# An antibody Fv against UPF0235 protein RAS1_40680

The binder covered a surface of strands and loops, bordered by helices, on UPF0235 protein RAS1_40680 from Planctomycetota. A proline-containing turn and a loop of small residues offered places to pack, while the neighbouring strands carried a mixture of acidic and basic side chains.

Target sequence: MTLDCLQLTESPAGVEFQIKVVPGASRDRVAGVLGTALKIAVSAPPEAGKANAAIIELLAARLAVRRKDVEIVSGHTQARKRIRVAGVSAVEVRQRLRQSDG

Starting design: VH: QVQLVESGGGLVKPGGSLRLSCVSSGFTLSRYVMSWVRQAPGGGLEWVANIMPSENNIYYVDSVKGRFTSSRDNTKNSLFLQLNSLRAEDTGIYYCTRQTFRYFNWGQGTLVTVSS VL: DVVLTQSPLSLPVILGQPASISCRSSQSLQRSEDDTALNWFQQRPGQSPRRLIYKASDRDSGVPERFSGSGSGTDFTLEISRVEAEDVGIYYCMQDLKNLNTFGQGTKVEIK

The predicted pose of the binder on its target:
């Protein structure tokens, strides 16, 4: 999975990046990069709340941070969302997203 | 429990040098934005440096650029601030901080006095 | 160069009454529609500062509900709905929009 195009921004508030959500997947997973955004497939129902909770849980597990360290900062009801993560560097985000789910 | 403990402050003449340390515990130092903040006599707070988790991303306030250098040693859970060419206006309490959007931690501070 | 200007700089208050502190920024602090890079800190006498509010309106952990933040863009307010004796101290707004943070001048809160 080539993540070199994924745009990550570090700030005092945390590491930020955009995601593109594809619903209807058989399981929740990181599905590569679309332009400068991280593509995430979710299996949760199309309700924004359940899809958003699944995204937060997936990213927290993948990035080895707590769920409260991940927030959706914009796009709560849209397929294109902006994410902020605390407790991880941009380098670590890119490294951990490259690793397979094991 | 998160703790930040500063040390290395003291009395020094103008033009002198000091090295401040901040020993951290209760979190993985390399994963967080760490900062130095100082408080002048009389109360004003000034951000001195932000040390991003990414290596070599350190941002200094203009008044200290070229004189102060910060670093971190993740194996010792320590943040350092080298203060060179000190001036009277550098006098103050120097705090070490950890910041994120979710939480913000301060040490107790260490006093730096620059006086003839 | 983000400059934060607080008003008032000295605020005598009456126990049990509301109090309000203003912070104005030289530029917008919006990262996005719902993401504002404005924080409020309290420093009690003899103590290190602690954060009260982040993202203009979100209370930090353990902060009493009597503290609330509001505002967007360049104009922000910290309110204390019912002042208590322990609220004496200096209050600072702080921006984290850029890679180096800045503080307002501080507002000293004293009981009348």

All structures and outcomes here were computed, with no affinity measurements behind them. HC and LC mark the binder's heavy and light chains, and numbering is sequential along each chain. In each round, a script applied one or two swaps to the running best.

## The heavy-chain loops over target Pro12 and Gly87

Round 1 combined HC p.Tyr32Arg and HC p.Phe101His. The tyrosine had rested on target Gly87. The phenylalanine had lain against target Ala13, Asp69, Glu71, Arg84 and Ala86, with a backbone hydrogen bond to Ala13. The variant ranked far lower than the start and could not be placed reliably. More polar side chains may have spoiled the packing, though neither swap was isolated.

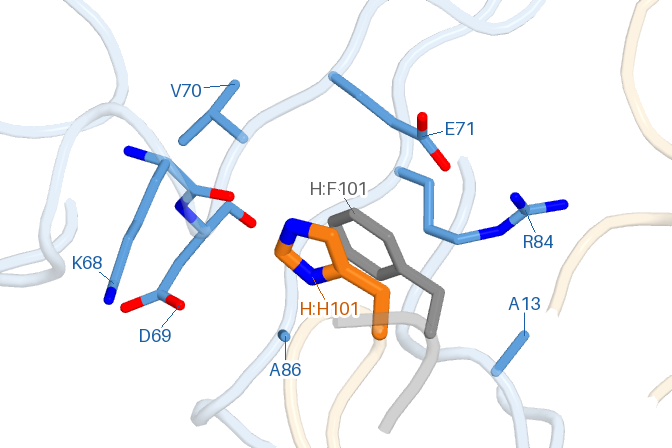
HC p.Phe101His, with the old side chain gray, the new one orange, and target residues including Ala13, Glu71 and Arg84 blue. Each close-up shows one of several predicted models, with close polar atoms joined by dashes; a bond that most other predictions lack is treated as absent in the text.

Round 2 tried HC p.Phe101Leu alone, replacing that same broadly packed ring. The ranking was essentially unchanged, and the start remained the running best. The binder had moved, however: leucine lay against target Glu10, Gly87, Val88 and Ser89, with backbone hydrogen bonds to Glu10 and Ser11, and LC Asp34 formed a salt bridge with target Arg66. The new contacts probably compensated for the old, so a similar rank concealed a different interface.

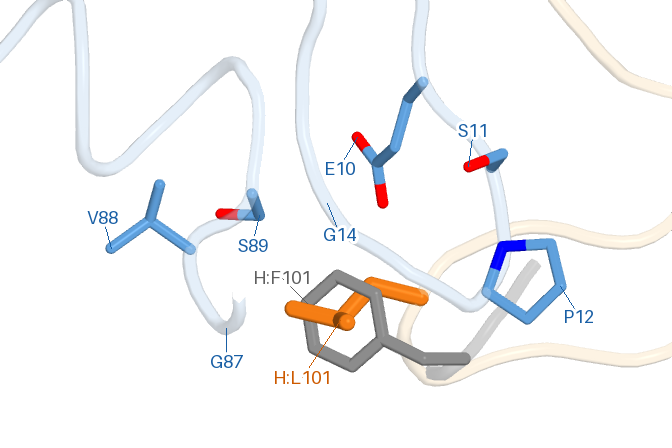
HC p.Phe101Leu with target Glu10, Ser11, Gly87, Val88 and Ser89.

Round 3 paired HC p.Tyr32Ser with HC p.Val33Asp, at residues that had covered target Gly87 and Pro12, respectively. Predicted binding was far weaker, and no dependable arrangement emerged. Losing the ring, setting a charge beside nonpolar proline, or both could have been responsible.

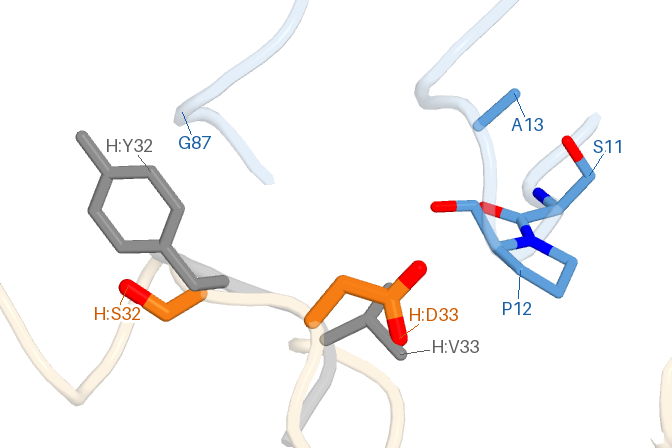
HC p.Tyr32Ser and HC p.Val33Asp with target Pro12 and Gly87.

Round 4 introduced HC p.Arg31Tyr. The arginine had touched target Gly87 while sitting near another positive charge, target Arg96. This design ranked lower. In a shifted pose, tyrosine met target Gln7 and made a backbone hydrogen bond with target Glu10, while LC Glu33 and Asp34 paired with target Lys68 and Arg66. Any relief from repulsion was apparently outweighed by the rearrangement.

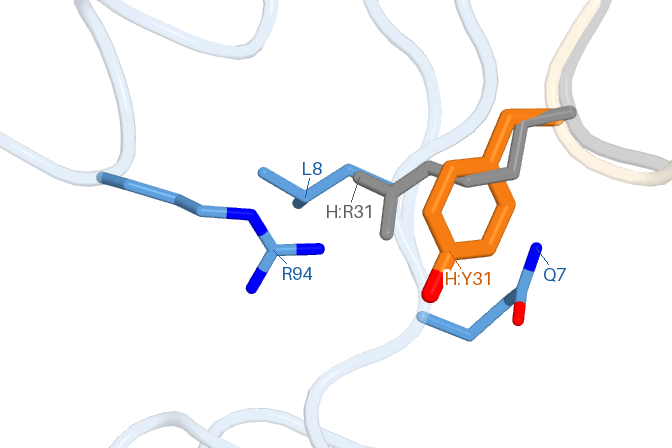
HC p.Arg31Tyr with target Gln7, Leu8 and Arg94.

## The charged surface around target Asp69 and Arg84

Round 5 brought HC p.Tyr103Gln and LC p.Asn101Ile. The tyrosine had hydrogen-bonded to target Asp69, and the asparagine had only grazed target Pro12. The pair was predicted to bind far more weakly, and its placement was uncertain. Glutamine can donate hydrogen bonds but may have lacked tyrosine's reach and rigidity; the LC swap could also have contributed.

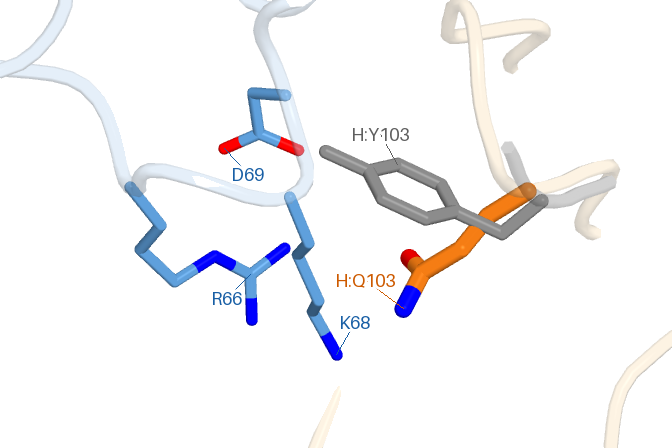
HC p.Tyr103Gln with target Arg66, Lys68 and Asp69.

Round 6 joined HC p.Phe101Ser to LC p.Asp35Arg. Both old residues had contacted target Arg84, the ring by packing and the aspartate through a salt bridge. The variant ranked lower. The binder moved, with serine hydrogen-bonding to target Glu10 and the new arginine lying against target Ala86. Removing the ring and reversing the charge plausibly made the original position less favorable.

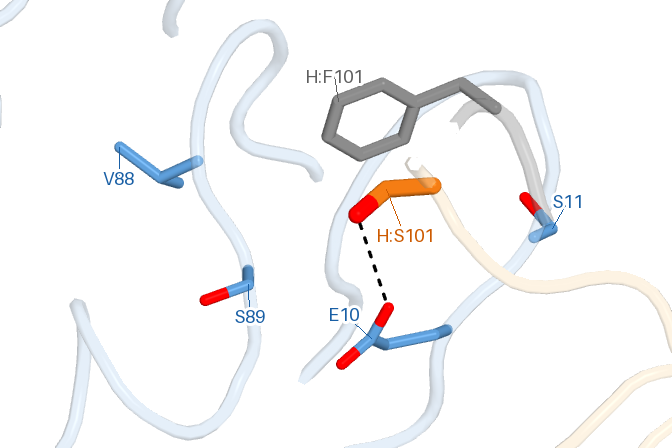
HC p.Phe101Ser with target Glu10, Ser11, Val88 and Ser89.

## The target loop at Gly87 and Val88

Round 7 made the single swap HC p.Tyr32Asn, replacing the ring over target Gly87. It ranked far lower, without a trustworthy pose. Glycine leaves its backbone exposed for a flat ring to rest on, and losing that fit would also be consistent with the arginine and serine variants at this position.

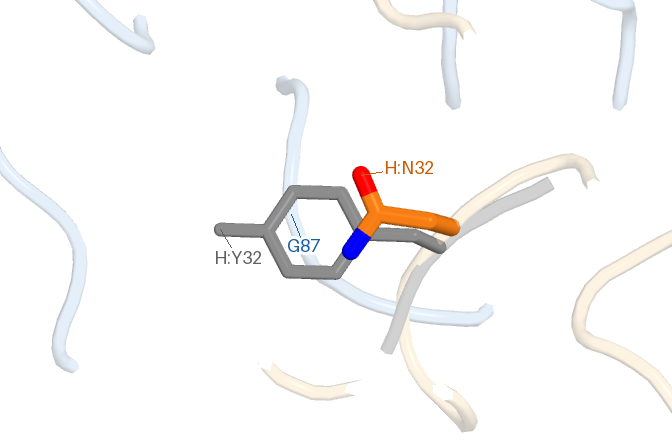
HC p.Tyr32Asn with target Gly87.

Round 8 combined HC p.Arg31Gly and LC p.Asp96Met. The arginine had lain on target Gly87 near target Arg96, and the aspartate against target Pro12. The design was predicted to bind more tightly and became the running best. Glycine made a backbone hydrogen bond with target Val88, and methionine kept the proline contact. Elsewhere, HC Tyr103 gained packing against target Lys68, and LC Arg31 formed a salt bridge with target Glu16.

Glycine may have removed repulsion without the bulk that tyrosine brought in round 4, letting the backbones approach. Methionine probably suited the proline ring better than a carboxylate did. Their separate contributions were unknown, and both swaps were carried forward.

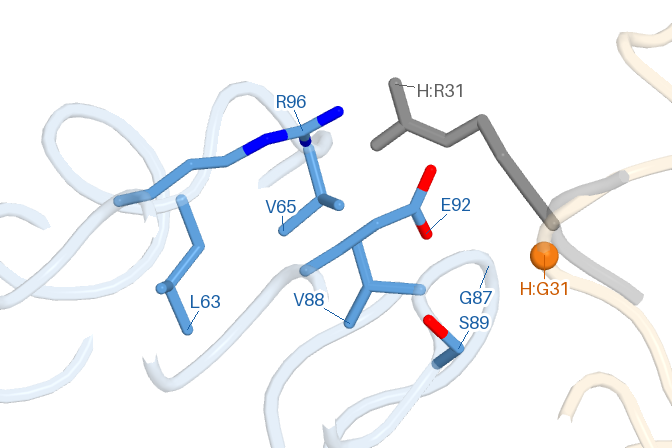
HC p.Arg31Gly with target Gly87, Val88, Glu92 and Arg96.

Round 9 tested HC p.Gly31Pro with HC p.Tyr103Thr. Glycine had bonded to the backbone of target Val88, while tyrosine had hydrogen-bonded to target Arg66 and Asp69 and leaned on Lys68. The result ranked far lower and gave no reliable structure of the complex. Proline restricts the backbone and lacks an amide hydrogen, and threonine is short, so either could have broken these contacts.

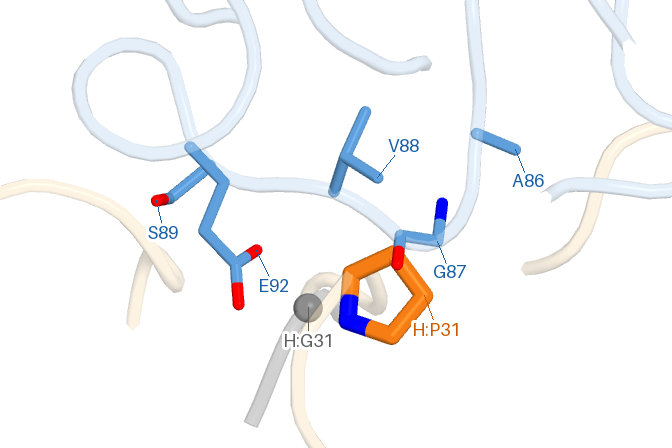
HC p.Gly31Pro with target Gly87, Val88 and Ser89.

## The edge at target Glu10 and Pro12

Round 10 paired HC p.Arg102Lys with LC p.Asn99Trp. In the running best, the arginine had merely brushed target Lys68, and the asparagine target Glu10 and Pro12. Predicted binding became far weaker, with the pose unresolved. Such faint contacts did not explain the loss, although tryptophan may have been too large for the space.

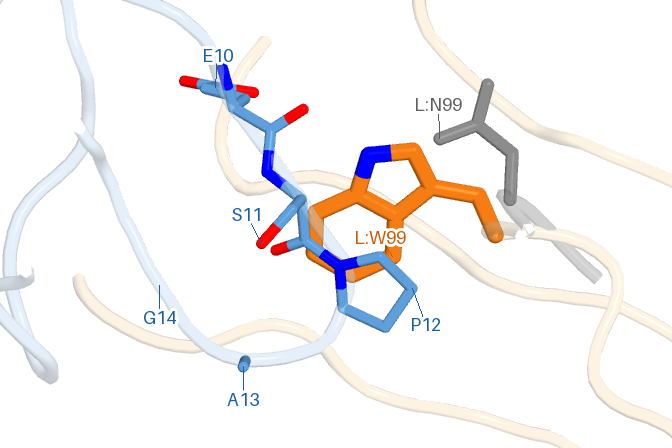
LC p.Asn99Trp with target Glu10, Ser11 and Pro12.

Round 11 made HC p.Ser54Asp and HC p.Phe101Met. Serine had hydrogen-bonded to target Glu10 through both backbone and side chain, and phenylalanine had still occupied its site by target Ala13 and Arg84. This variant ranked far lower and could not be positioned with confidence. Aspartate may have repelled the glutamate, and flexible methionine may have been a poor substitute for a flat ring.

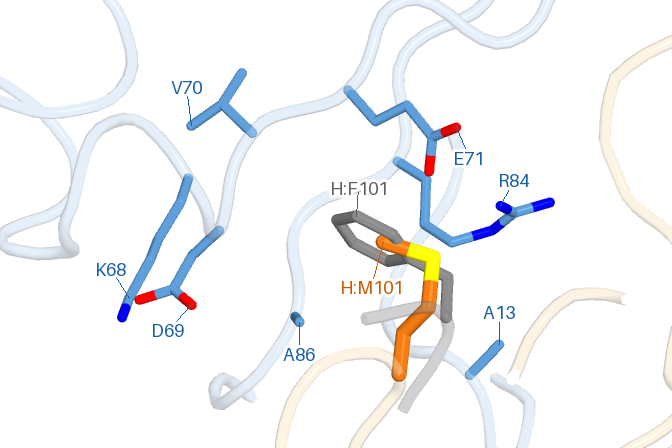
HC p.Phe101Met with target Ala13, Glu71, Arg84 and Ala86.

## The patch from target Arg66 to Asp69

Round 12 combined HC p.Tyr103Glu and LC p.Arg31Lys. The tyrosine had linked target Arg66 and Asp69, and the arginine had paired with target Glu16 close to target Arg84. The design was predicted to bind far more weakly, leaving no dependable contacts to inspect. Glutamate might have been repelled by target Asp69, while lysine might not have reproduced arginine's bonding geometry.

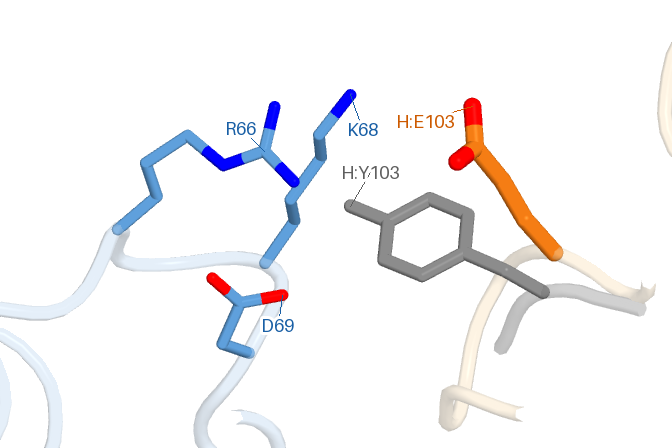
HC p.Tyr103Glu with target Arg66, Lys68 and Asp69.

Round 13 tried HC p.Tyr103Lys with LC p.Asp35Phe, replacing the same bridging tyrosine and the salt-bridge partner of target Arg84. It ranked far lower, and the binder's position was uncertain. Neutral, acidic and basic replacements of HC Tyr103 had all fared poorly, suggesting a need for its ring and hydroxyl, but each had come with a second swap.

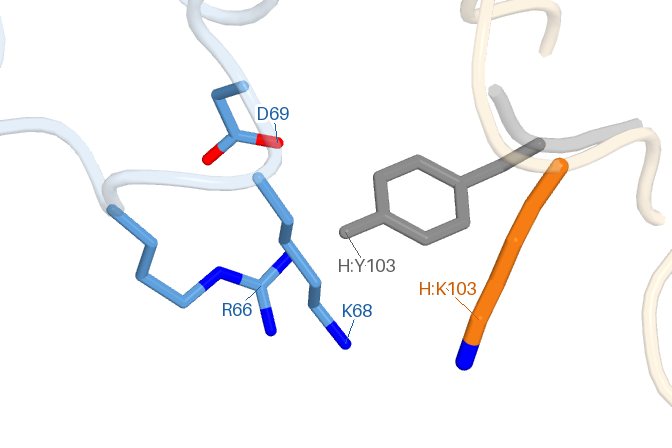
HC p.Tyr103Lys with target Arg66, Lys68 and Asp69.

Round 14 introduced HC p.Arg102Leu, where arginine had made only glancing contact with target Lys68. The variant ranked higher and became the running best. Leucine settled against that lysine, and LC Asp34 gained contact with target His76. Lysine has a long hydrocarbon stem beneath its charged tip, and leucine likely used that surface without bringing a positive charge of its own.

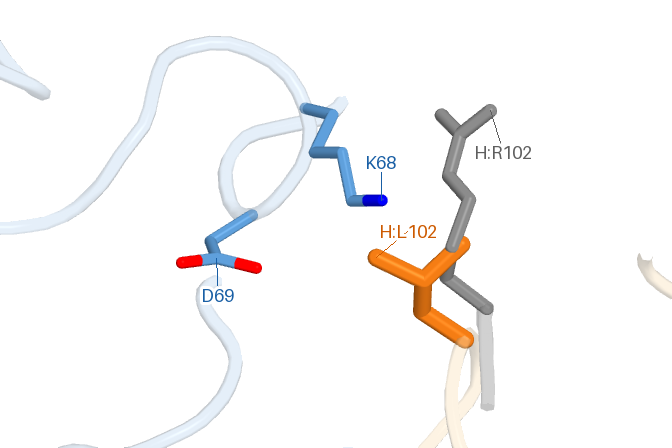
HC p.Arg102Leu with target Lys68 and Asp69.

## The strands carrying target Glu16, Val73 and Arg84

Round 15 combined HC p.Phe101Leu with LC p.Ser32Ala. The ring had spanned target Ala13, Asp69, Glu71, Arg84 and Ala86, and the serine had hydrogen-bonded to the backbone of target Val73. Together they ranked far lower. Leucine only skimmed target Ala13, Glu71 and Arg84, alanine scarcely reached target Val73 and Ser74, and HC Tyr103 lost its packing against target Asp69. Unlike in round 2, leucine found no substitute contacts, which may explain the difference, although the missing serine hydroxyl could also have mattered.

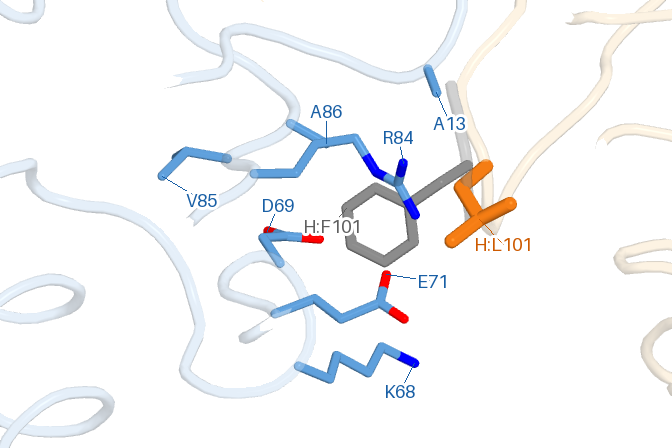
HC p.Phe101Leu with target Ala13, Asp69, Glu71 and Arg84.

Round 16 tested LC p.Asp35Leu alone. The aspartate had formed a salt bridge with target Arg84 while lying near the like charge of target Glu16. The variant was predicted to bind far more weakly and had no convincing pose. The salt bridge, which leucine cannot make, was probably worth more than the neighbouring repulsion cost. That reading also fitted the arginine and phenylalanine variants here.

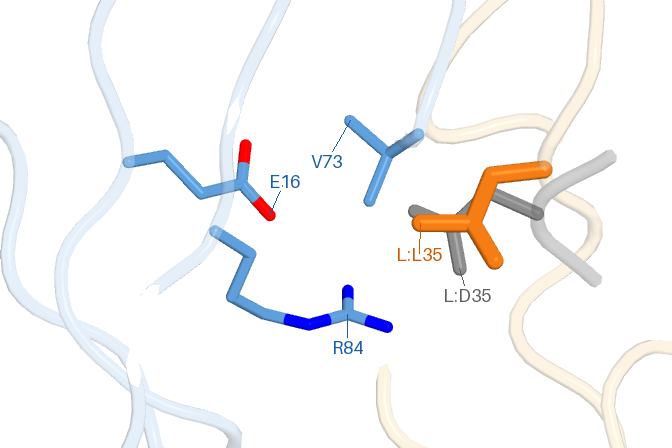
LC p.Asp35Leu with target Glu16, Val73 and Arg84.

Round 17 paired HC p.Met52Phe with LC p.Ser32Trp. Methionine had rested on target Ser11 and Pro12, and serine had bonded to the backbone of target Val73. This design was predicted to bind more tightly, and both swaps were kept. Phenylalanine retained methionine's contacts and added target Glu10. Tryptophan hydrogen-bonded to target Glu16 and lay across Glu16, Val73 and Arg82. LC Asp34 gained packing and a backbone hydrogen bond with target Val73, while HC Tyr103 lost its packing against target Lys68. The rings probably helped by covering more surface, though neither could be credited alone.

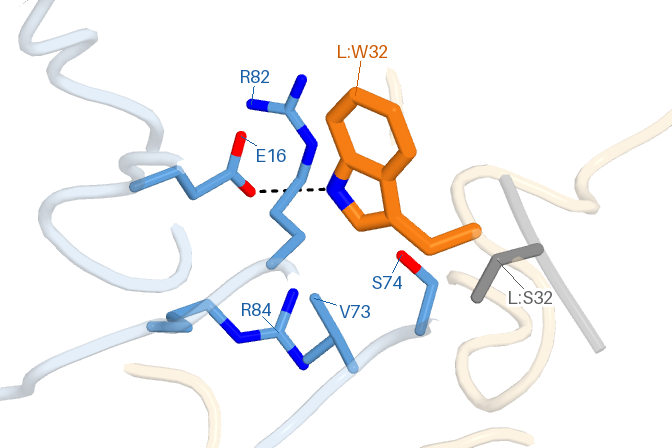
LC p.Ser32Trp with target Glu16, Val73 and Arg82.

## The whole interface

The round 17 design was the best overall and ranked far higher than the start, with a confidently predicted interface. It carried HC p.Arg31Gly, p.Met52Phe and p.Arg102Leu, together with LC p.Ser32Trp and p.Asp96Met.

Final design: VH: QVQLVESGGGLVKPGGSLRLSCVSSGFTLSGYVMSWVRQAPGGGLEWVANIFPSENNIYYVDSVKGRFTSSRDNTKNSLFLQLNSLRAEDTGIYYCTRQTFLYFNWGQGTLVTVSS VL: DVVLTQSPLSLPVILGQPASISCRSSQSLQRWEDDTALNWFQQRPGQSPRRLIYKASDRDSGVPERFSGSGSGTDFTLEISRVEAEDVGIYYCMQMLKNLNTFGQGTKVEIK

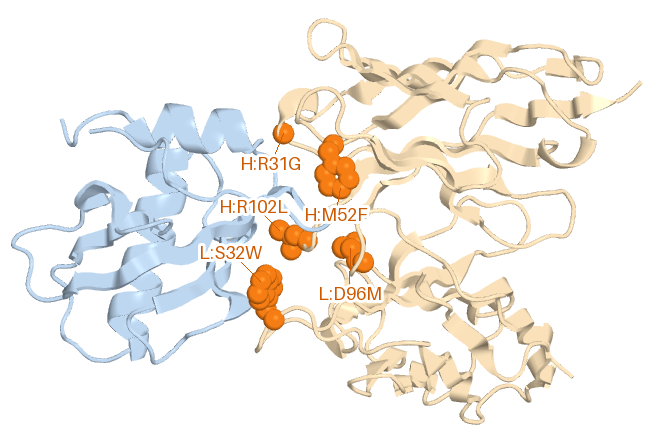
The final complex, with the target pale blue, the binder pale orange, and side chains that differ from the start as orange spheres.

The predictions favored an aromatic core: HC Tyr32 over target Gly87, HC Phe101 among target Ala13, Glu71 and Arg84, and HC Tyr103 reaching target Arg66 and Asp69. They also favored an acid at LC 35 opposite target Arg84. The best design retained HC Ser54 as a neutral partner for target Glu10, and LC Arg31 and Lys55 opposite target Glu16 and Glu71.

Around that core, they favored leucine at HC 102 against target Lys68 and, on the evidence of paired swaps, glycine at HC 31, nonpolar side chains at HC 52 and LC 96 around target Pro12, and tryptophan at LC 32. They argued against losing the core rings or the LC Asp35 salt bridge and, less certainly, against acids beside target Glu10 or Pro12, proline at HC 31 and a bulky ring at LC 99.